Interviewer: The target is the HP0268 domain-containing protein from Helicobacter: MELKLATMDIGQTPKKITLDGLYEQISSTNKDSIFYYFDRENSHKELQKAKTFLESKGKKVYIDEVHYGLDPKDFIYEFHIVSKID

The starting minibinder is: SKEEAEKAQKIFINSLVESYVKYGLSEELLKEQVRARRKLFPGVLYDKESARNILKEIIESGKVSKEVKEAAKIILKVLNEQ

Backbone model:
Amino acid sequence: MELKLATMDIGQTPKKITLDGLYEQISSTNKDSIFYYFDRENSHKELQKAKTFLESKGKKVYIDEVHYGLDPKDFIYEFHIVSKID
Amino acid sequence: SKEEAEKAQKIFINSLVESYVKYGLSEELLKEQVRARRKLFPGVLYDKESARNILKEIIESGKVSKEVKEAAKIILKVLNEQ
């Protein structure tokens, strides 16, 4: 399963990342929390699967809409991914 | 327009403040969140002076909690690092 990463560049095709690729990038950091941003075109179902996947790996995931304009459709998704390995 | 941009800036800043309070973030985590969001939304925080004024109004408000003022001060620190 792939997710579309957020981009603010008009006309660019969103970059994609697999769930395993996302986990590898998160695991390569030494941070207790990390933020990832996904395009609004990702389905809610896909985002929930990604959340469930990361939580099965011992992360805690919070999903929020981050609005960057007055239009309700002007948002991206923010994943706040907390590592509780300590 | 400028009015729309300023309104969007207020929404953006308030979202950061709410995140700090809602999740109990440390100062360092809020700084990281601010930096990450700035990379994605350069147009929203385009006018640093306007953003500073919004944050100063929050800090000087008599009607907001100490946690909200604390978040605003941290966000302002990140903006001043540039």

Designer: All structures and effects on binding described here are computed predictions, not laboratory measurements.

Interviewer: What does Leu40Phe do in the binder's second helix?

Designer: It is expected to enhance affinity greatly. Leucine rests only on target Tyr37, while phenylalanine also reaches Ala6, Thr7, Met8 and Ile76. The larger ring probably covers this mostly hydrophobic patch better, outweighing contacts lost elsewhere. This becomes the parent, the design that new mutations build on.

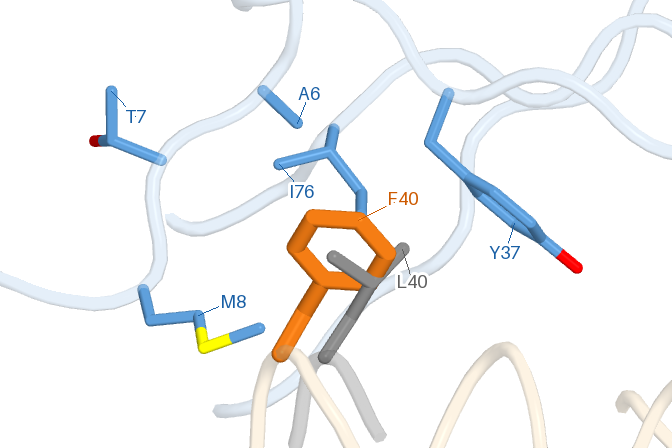
Leu40Phe near target Ala6, Met8, Tyr37 and Ile76, with the old side chain gray, the new one orange and target residues blue. These views use one predicted model apiece and draw its polar contacts as dashes; some don't hold up in repeat predictions, and the text doesn't count them.

Interviewer: And Arg37Asn + Phe41Tyr?

Designer: The pair is expected to reduce affinity sharply. In the parent, Arg37 forms a salt bridge with target Glu78, and the binder's loop residue Phe41 lies against target Val66, Tyr68 and Ile76. The variant cannot be placed reliably on the target, so its contacts are unknown. The parent stays.

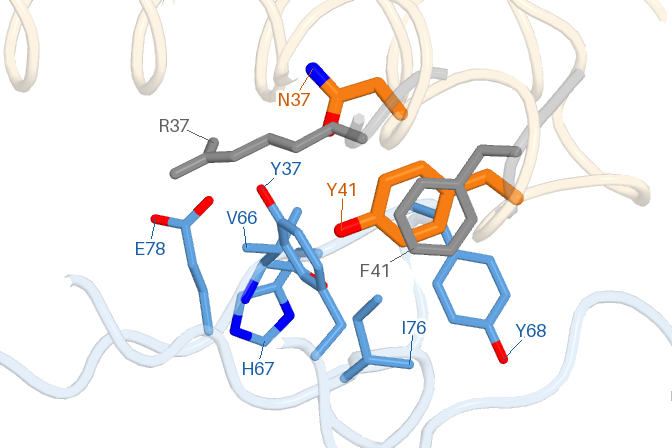
Arg37Asn + Phe41Tyr overlaid on the parent's pose, near target Val66, Tyr68, Ile76 and Glu78.

Interviewer: How about Tyr23Glu + Phe41Leu?

Designer: Reduced affinity is expected, so neither is kept. Tyr23, in the binder's first helix, touches target Tyr62 and His80 and hydrogen-bonds to Asp64. Glutamate keeps only the Tyr62 contact and may sit poorly near that aspartate. Binder Leu41 retains the ring's partners and adds target Met8, though either mutation could contribute to the loss.

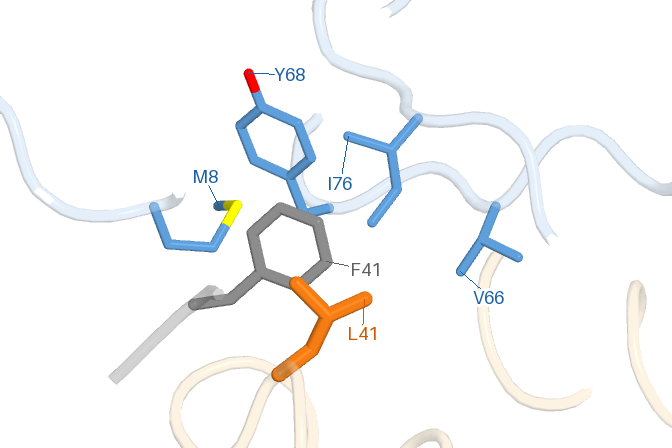
Phe41Leu beside target Met8, Val66, Tyr68 and Ile76.

Interviewer: What happens with Tyr23Thr + Leu29Glu?

Designer: This is also expected to reduce affinity, and the parent stands. The short threonine makes no lasting target contact. In the binder's second helix, Glu29 gains a hydrogen bond to target Ser33 but gives up leucine's contact with Phe35. Lost packing at either position may be responsible.

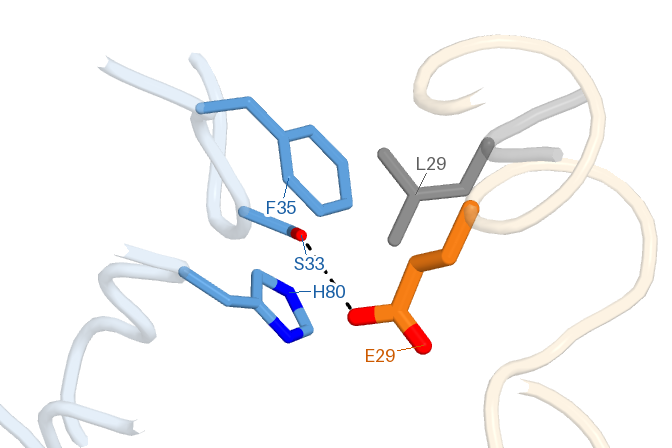
Leu29Glu with target Ser33, Phe35 and His80.

Interviewer: What comes of Glu4Ala + Gln33Arg?

Designer: They are expected to enhance affinity, and both enter the parent. Gln33, in the binder's second helix, touches target Phe35 and hydrogen-bonds to Glu78. Arginine keeps Phe35, forms salt bridges with target Asp64 and Glu78, and hydrogen-bonds to His80. Binder Ala4 largely lets go of target Leu70. Charge pairing is a plausible explanation, but this round does not separate the mutations.

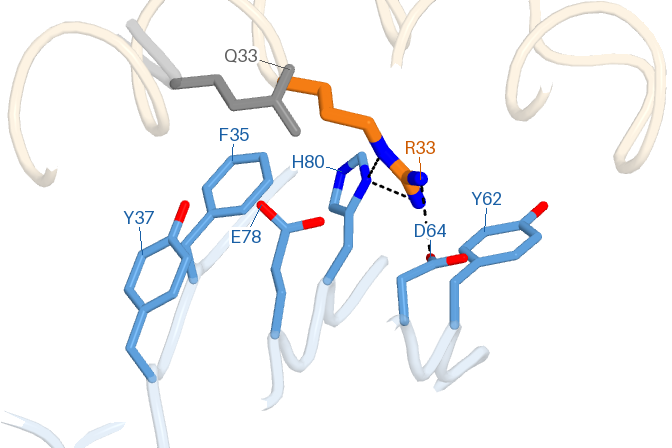
Gln33Arg among target Phe35, Asp64, Glu78 and His80.

Interviewer: And Lys7Arg, in the first helix?

Designer: Predicted affinity is essentially unchanged. Both long, positive side chains lean on target Leu70, apparently serving equally well. Lysine stays.

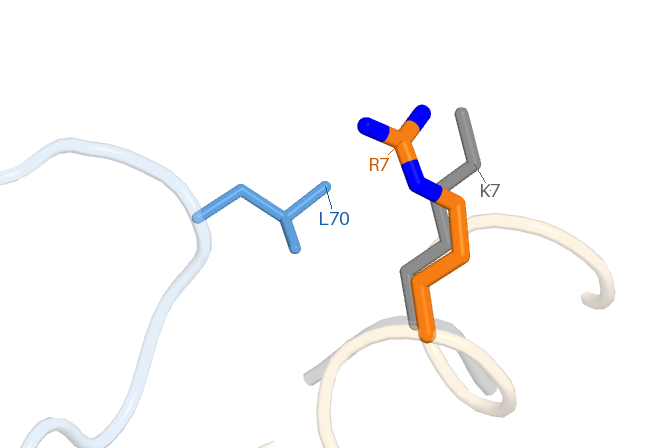
Lys7Arg beside target Leu70.

Interviewer: What about Leu25Val, in the loop after that helix?

Designer: It is expected to reduce affinity and is dropped. Leucine reaches target Tyr62, whereas valine seems too short. Binder Tyr23 also loses its hydrogen bond to target Asp64, although binder Arg37 gains a salt bridge there.

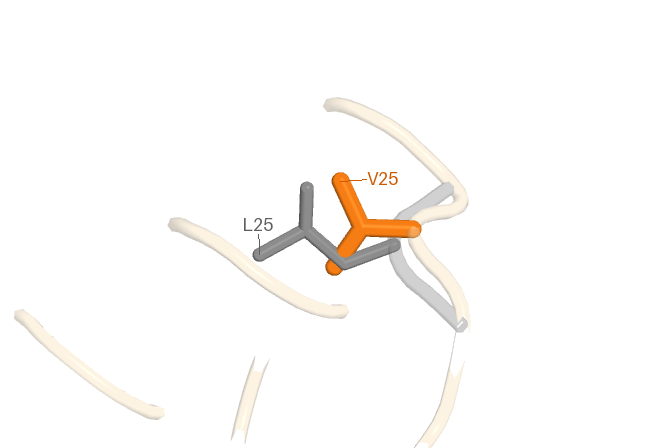
Leu25Val, with the parent overlaid on the variant's pose.

Interviewer: How does Ala5Ser + Phe40Leu fare?

Designer: The expectation is reduced affinity, so the parent holds. Binder position 5 has no steady target contact either way. Leucine keeps target Tyr37 and Ile76 but loses Ala6 and Met8, which is the likelier cost.

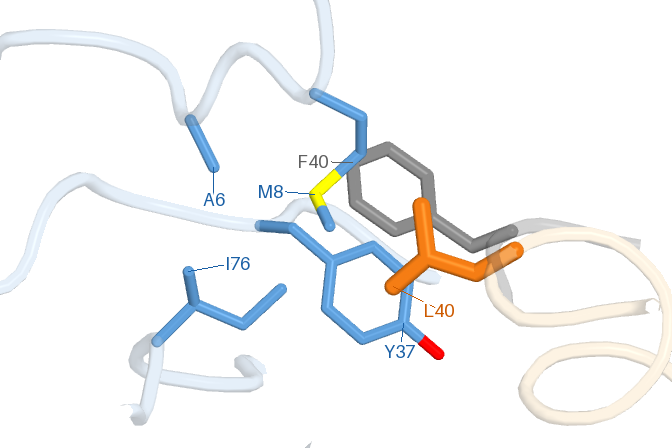
Phe40Leu with target Ala6, Met8, Tyr37 and Ile76.

Interviewer: And Phe12Asp + Phe40Leu?

Designer: That too is expected to reduce affinity and is set aside. Leucine gives up the same contacts. In the binder's first helix, Phe12 rests on target Val66, which aspartate only grazes. A charged group is a poor partner for valine, but its share of the loss is unclear.

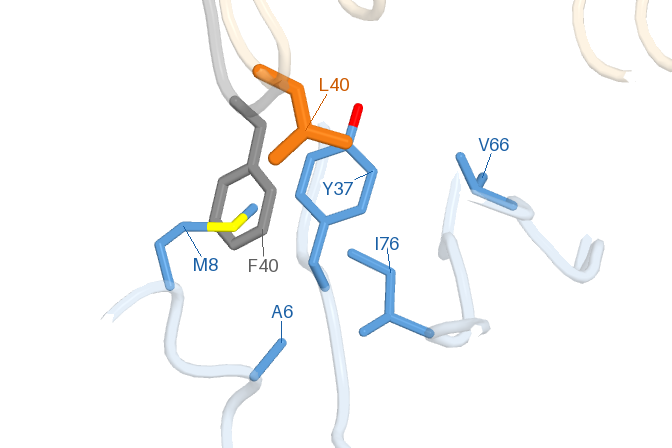
Phe40Leu near target Ala6, Met8, Tyr37, Val66 and Ile76.

Interviewer: What does Arg33Phe do?

Designer: A large reduction in affinity is expected, so arginine remains. No dependable bound arrangement emerges. Presumably an uncharged ring cannot replace the salt bridges to target Asp64 and Glu78.

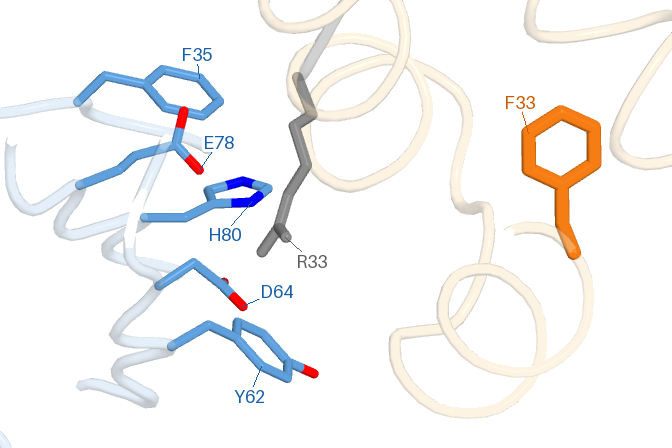
Arg33Phe overlaid on the parent's pose, near target Phe35, Asp64, Glu78 and His80.

Interviewer: How about Ala5Ser + Glu28Lys?

Designer: This pair is expected to enhance affinity and makes the new parent. Glu28, in the binder's second helix, has no stable target partner, but lysine forms a salt bridge with Asp32 in a target loop. Binder Ser5 stays out of contact, so the charge reversal is the likelier cause, though it is not tested alone.

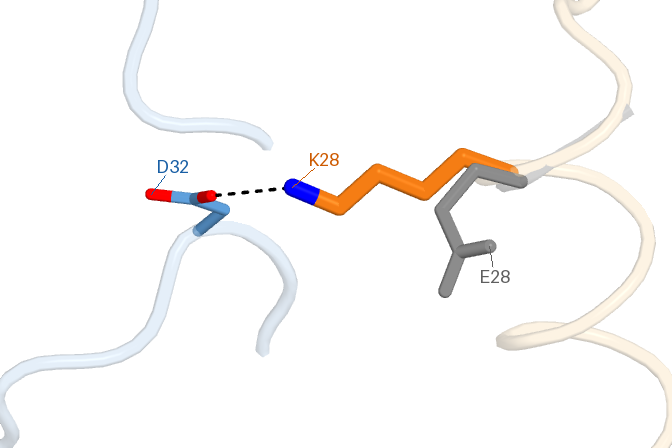
Glu28Lys beside target Asp32.

Interviewer: And Leu25Glu?

Designer: It is expected to reduce affinity substantially, and leucine stays. Glutamate loses the contact with target Tyr62. Binder Tyr23 also loses its packing against target Tyr62 and Asp64 and its hydrogen bond to the Ile63 backbone. A hydrophobic residue here may help seat that tyrosine.

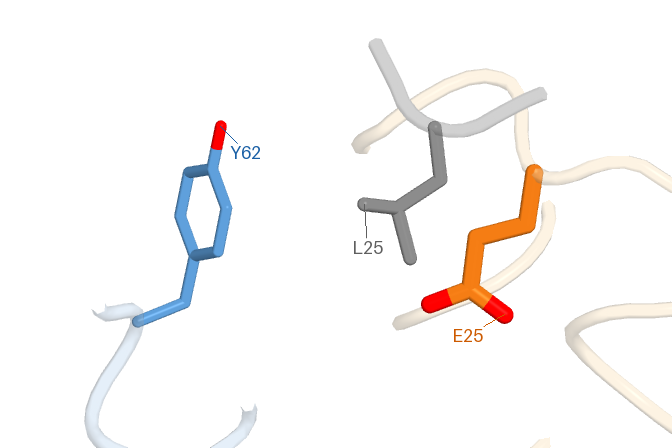
Leu25Glu near target Tyr62.

Interviewer: What about Arg37His, in the second helix?

Designer: Strongly reduced affinity is expected, leaving the parent in place. Histidine still touches target Val66, but the salt bridge to Glu78 becomes a hydrogen bond, and binder Arg33 loses target His80. The site appears to need arginine's reach and charge.

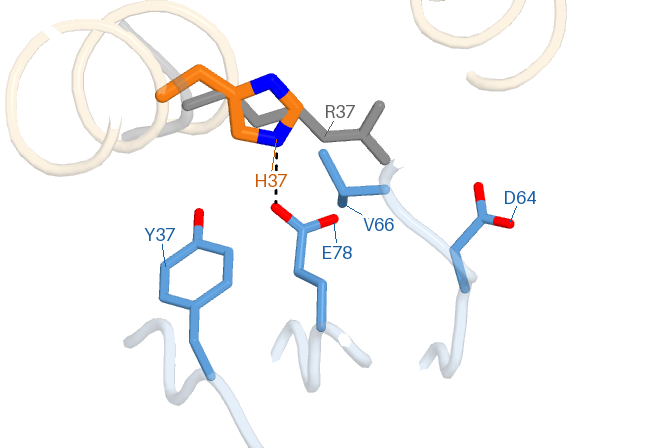
Arg37His among target Tyr37, Asp64, Val66 and Glu78.

Interviewer: And Arg33Ala?

Designer: This is expected to reduce affinity greatly and is discarded. Alanine keeps only target Phe35, losing Asp64, Glu78 and His80. Binder Ser19 and Arg37 pick up target Asp64, but apparently cannot compensate.

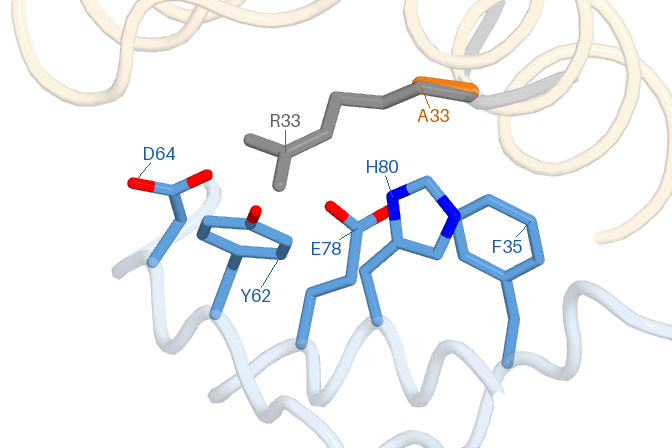
Arg33Ala with target Phe35, Asp64, Glu78 and His80.

Interviewer: What happens with Ala8Val, in the first helix?

Designer: Enhanced affinity is expected, and valine joins the parent. Alanine just brushes target Leu70, while valine also skims Tyr68 and Gly69. Binder Ile11 now meets target His67, and binder Phe12 meets target Tyr68. Valine's own contacts are faint, so the benefit may come through these neighbors.

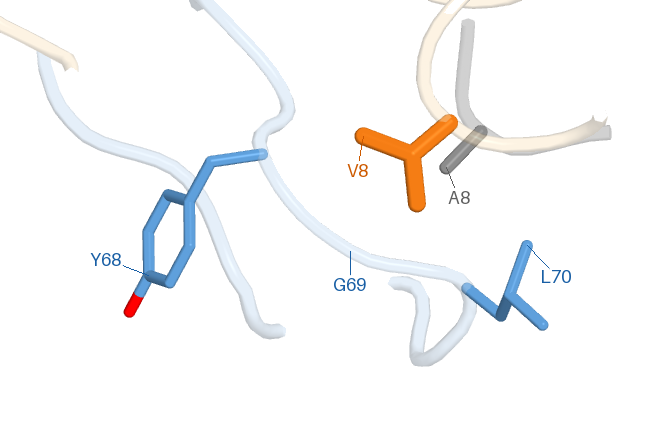
Ala8Val near target Tyr68, Gly69 and Leu70.

Interviewer: How does Leu25Phe fare?

Designer: Affinity is expected to stay about level, so leucine is retained. The ring keeps target Tyr62 and adds His80, but binder Tyr23 loses its hydrogen bond to the target backbone, and binder Ile11 leaves target His67. The gains and losses may cancel.

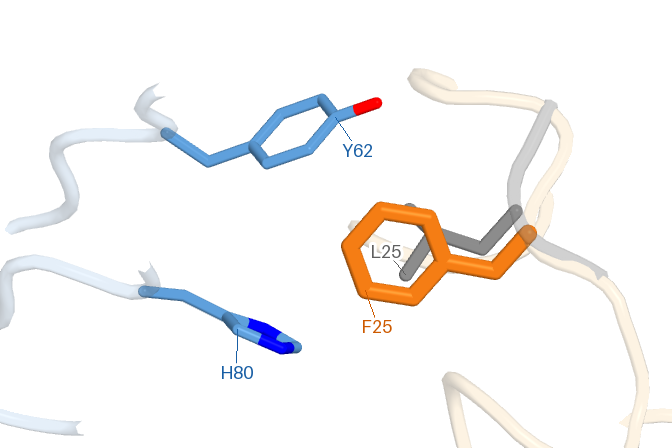
Leu25Phe beside target Tyr62 and His80.

Interviewer: And Glu32Leu + Phe41Leu?

Designer: Together they are expected to reduce affinity, and neither is kept. In the binder's second helix, Leu32 removes a negative charge near target Asp32, but also a hydrogen bond to Ser33. Binder Leu41 trades target Val66 for Met8, and the first helix loses contacts with target His67 and Tyr68. Either mutation could be responsible.

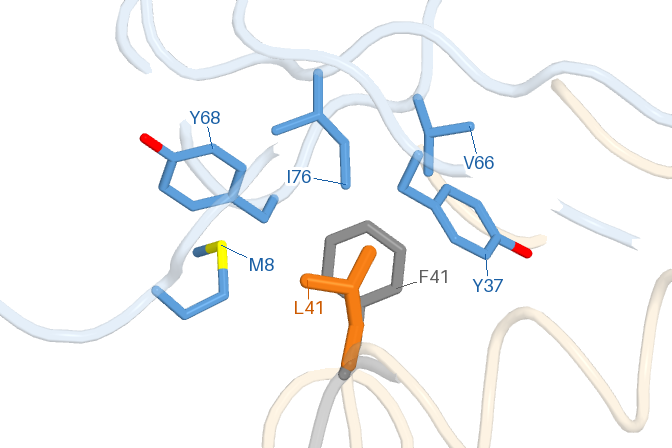
Phe41Leu among target Met8, Val66, Tyr68 and Ile76.

Interviewer: Which design comes out best overall?

Designer: The one carrying Glu4Ala + Ala5Ser + Ala8Val + Glu28Lys + Gln33Arg + Leu40Phe, which is expected to have greatly enhanced affinity over the start and has a confidently predicted interface.

Its sequence is: SKEASEKVQKIFINSLVESYVKYGLSEKLLKERVRARRKFFPGVLYDKESARNILKEIIESGKVSKEVKEAAKIILKVLNEQ

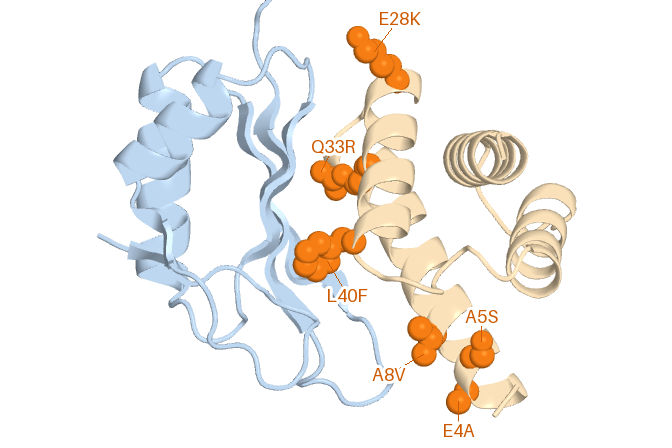
The final complex, with the target pale blue, the binder pale orange and side chains that differ from the start as orange spheres.

Interviewer: What does this target want from a binder?

Designer: The predictions favor positive charge facing the target's acidic residues: binder Arg33 at target Asp64 and Glu78, binder Arg37 at target Glu78, and probably binder Lys28 at target Asp32.

Around those charges, they favor aromatic and hydrophobic packing. Binder Phe40 covers target Ala6, Met8, Tyr37 and Ile76, and leucine or phenylalanine at binder position 25 reaches target Tyr62. Valine suits binder position 8, beside the target loop holding Tyr68. Binder Tyr23 at target Tyr62 and Asp64, and binder Phe12 and Phe41 at target Val66 and Tyr68, also look worth keeping, though that evidence comes from paired mutations.

In the binder, the predictions argue against giving up either interface arginine, shrinking Phe40, or putting a short or acidic side chain at position 25.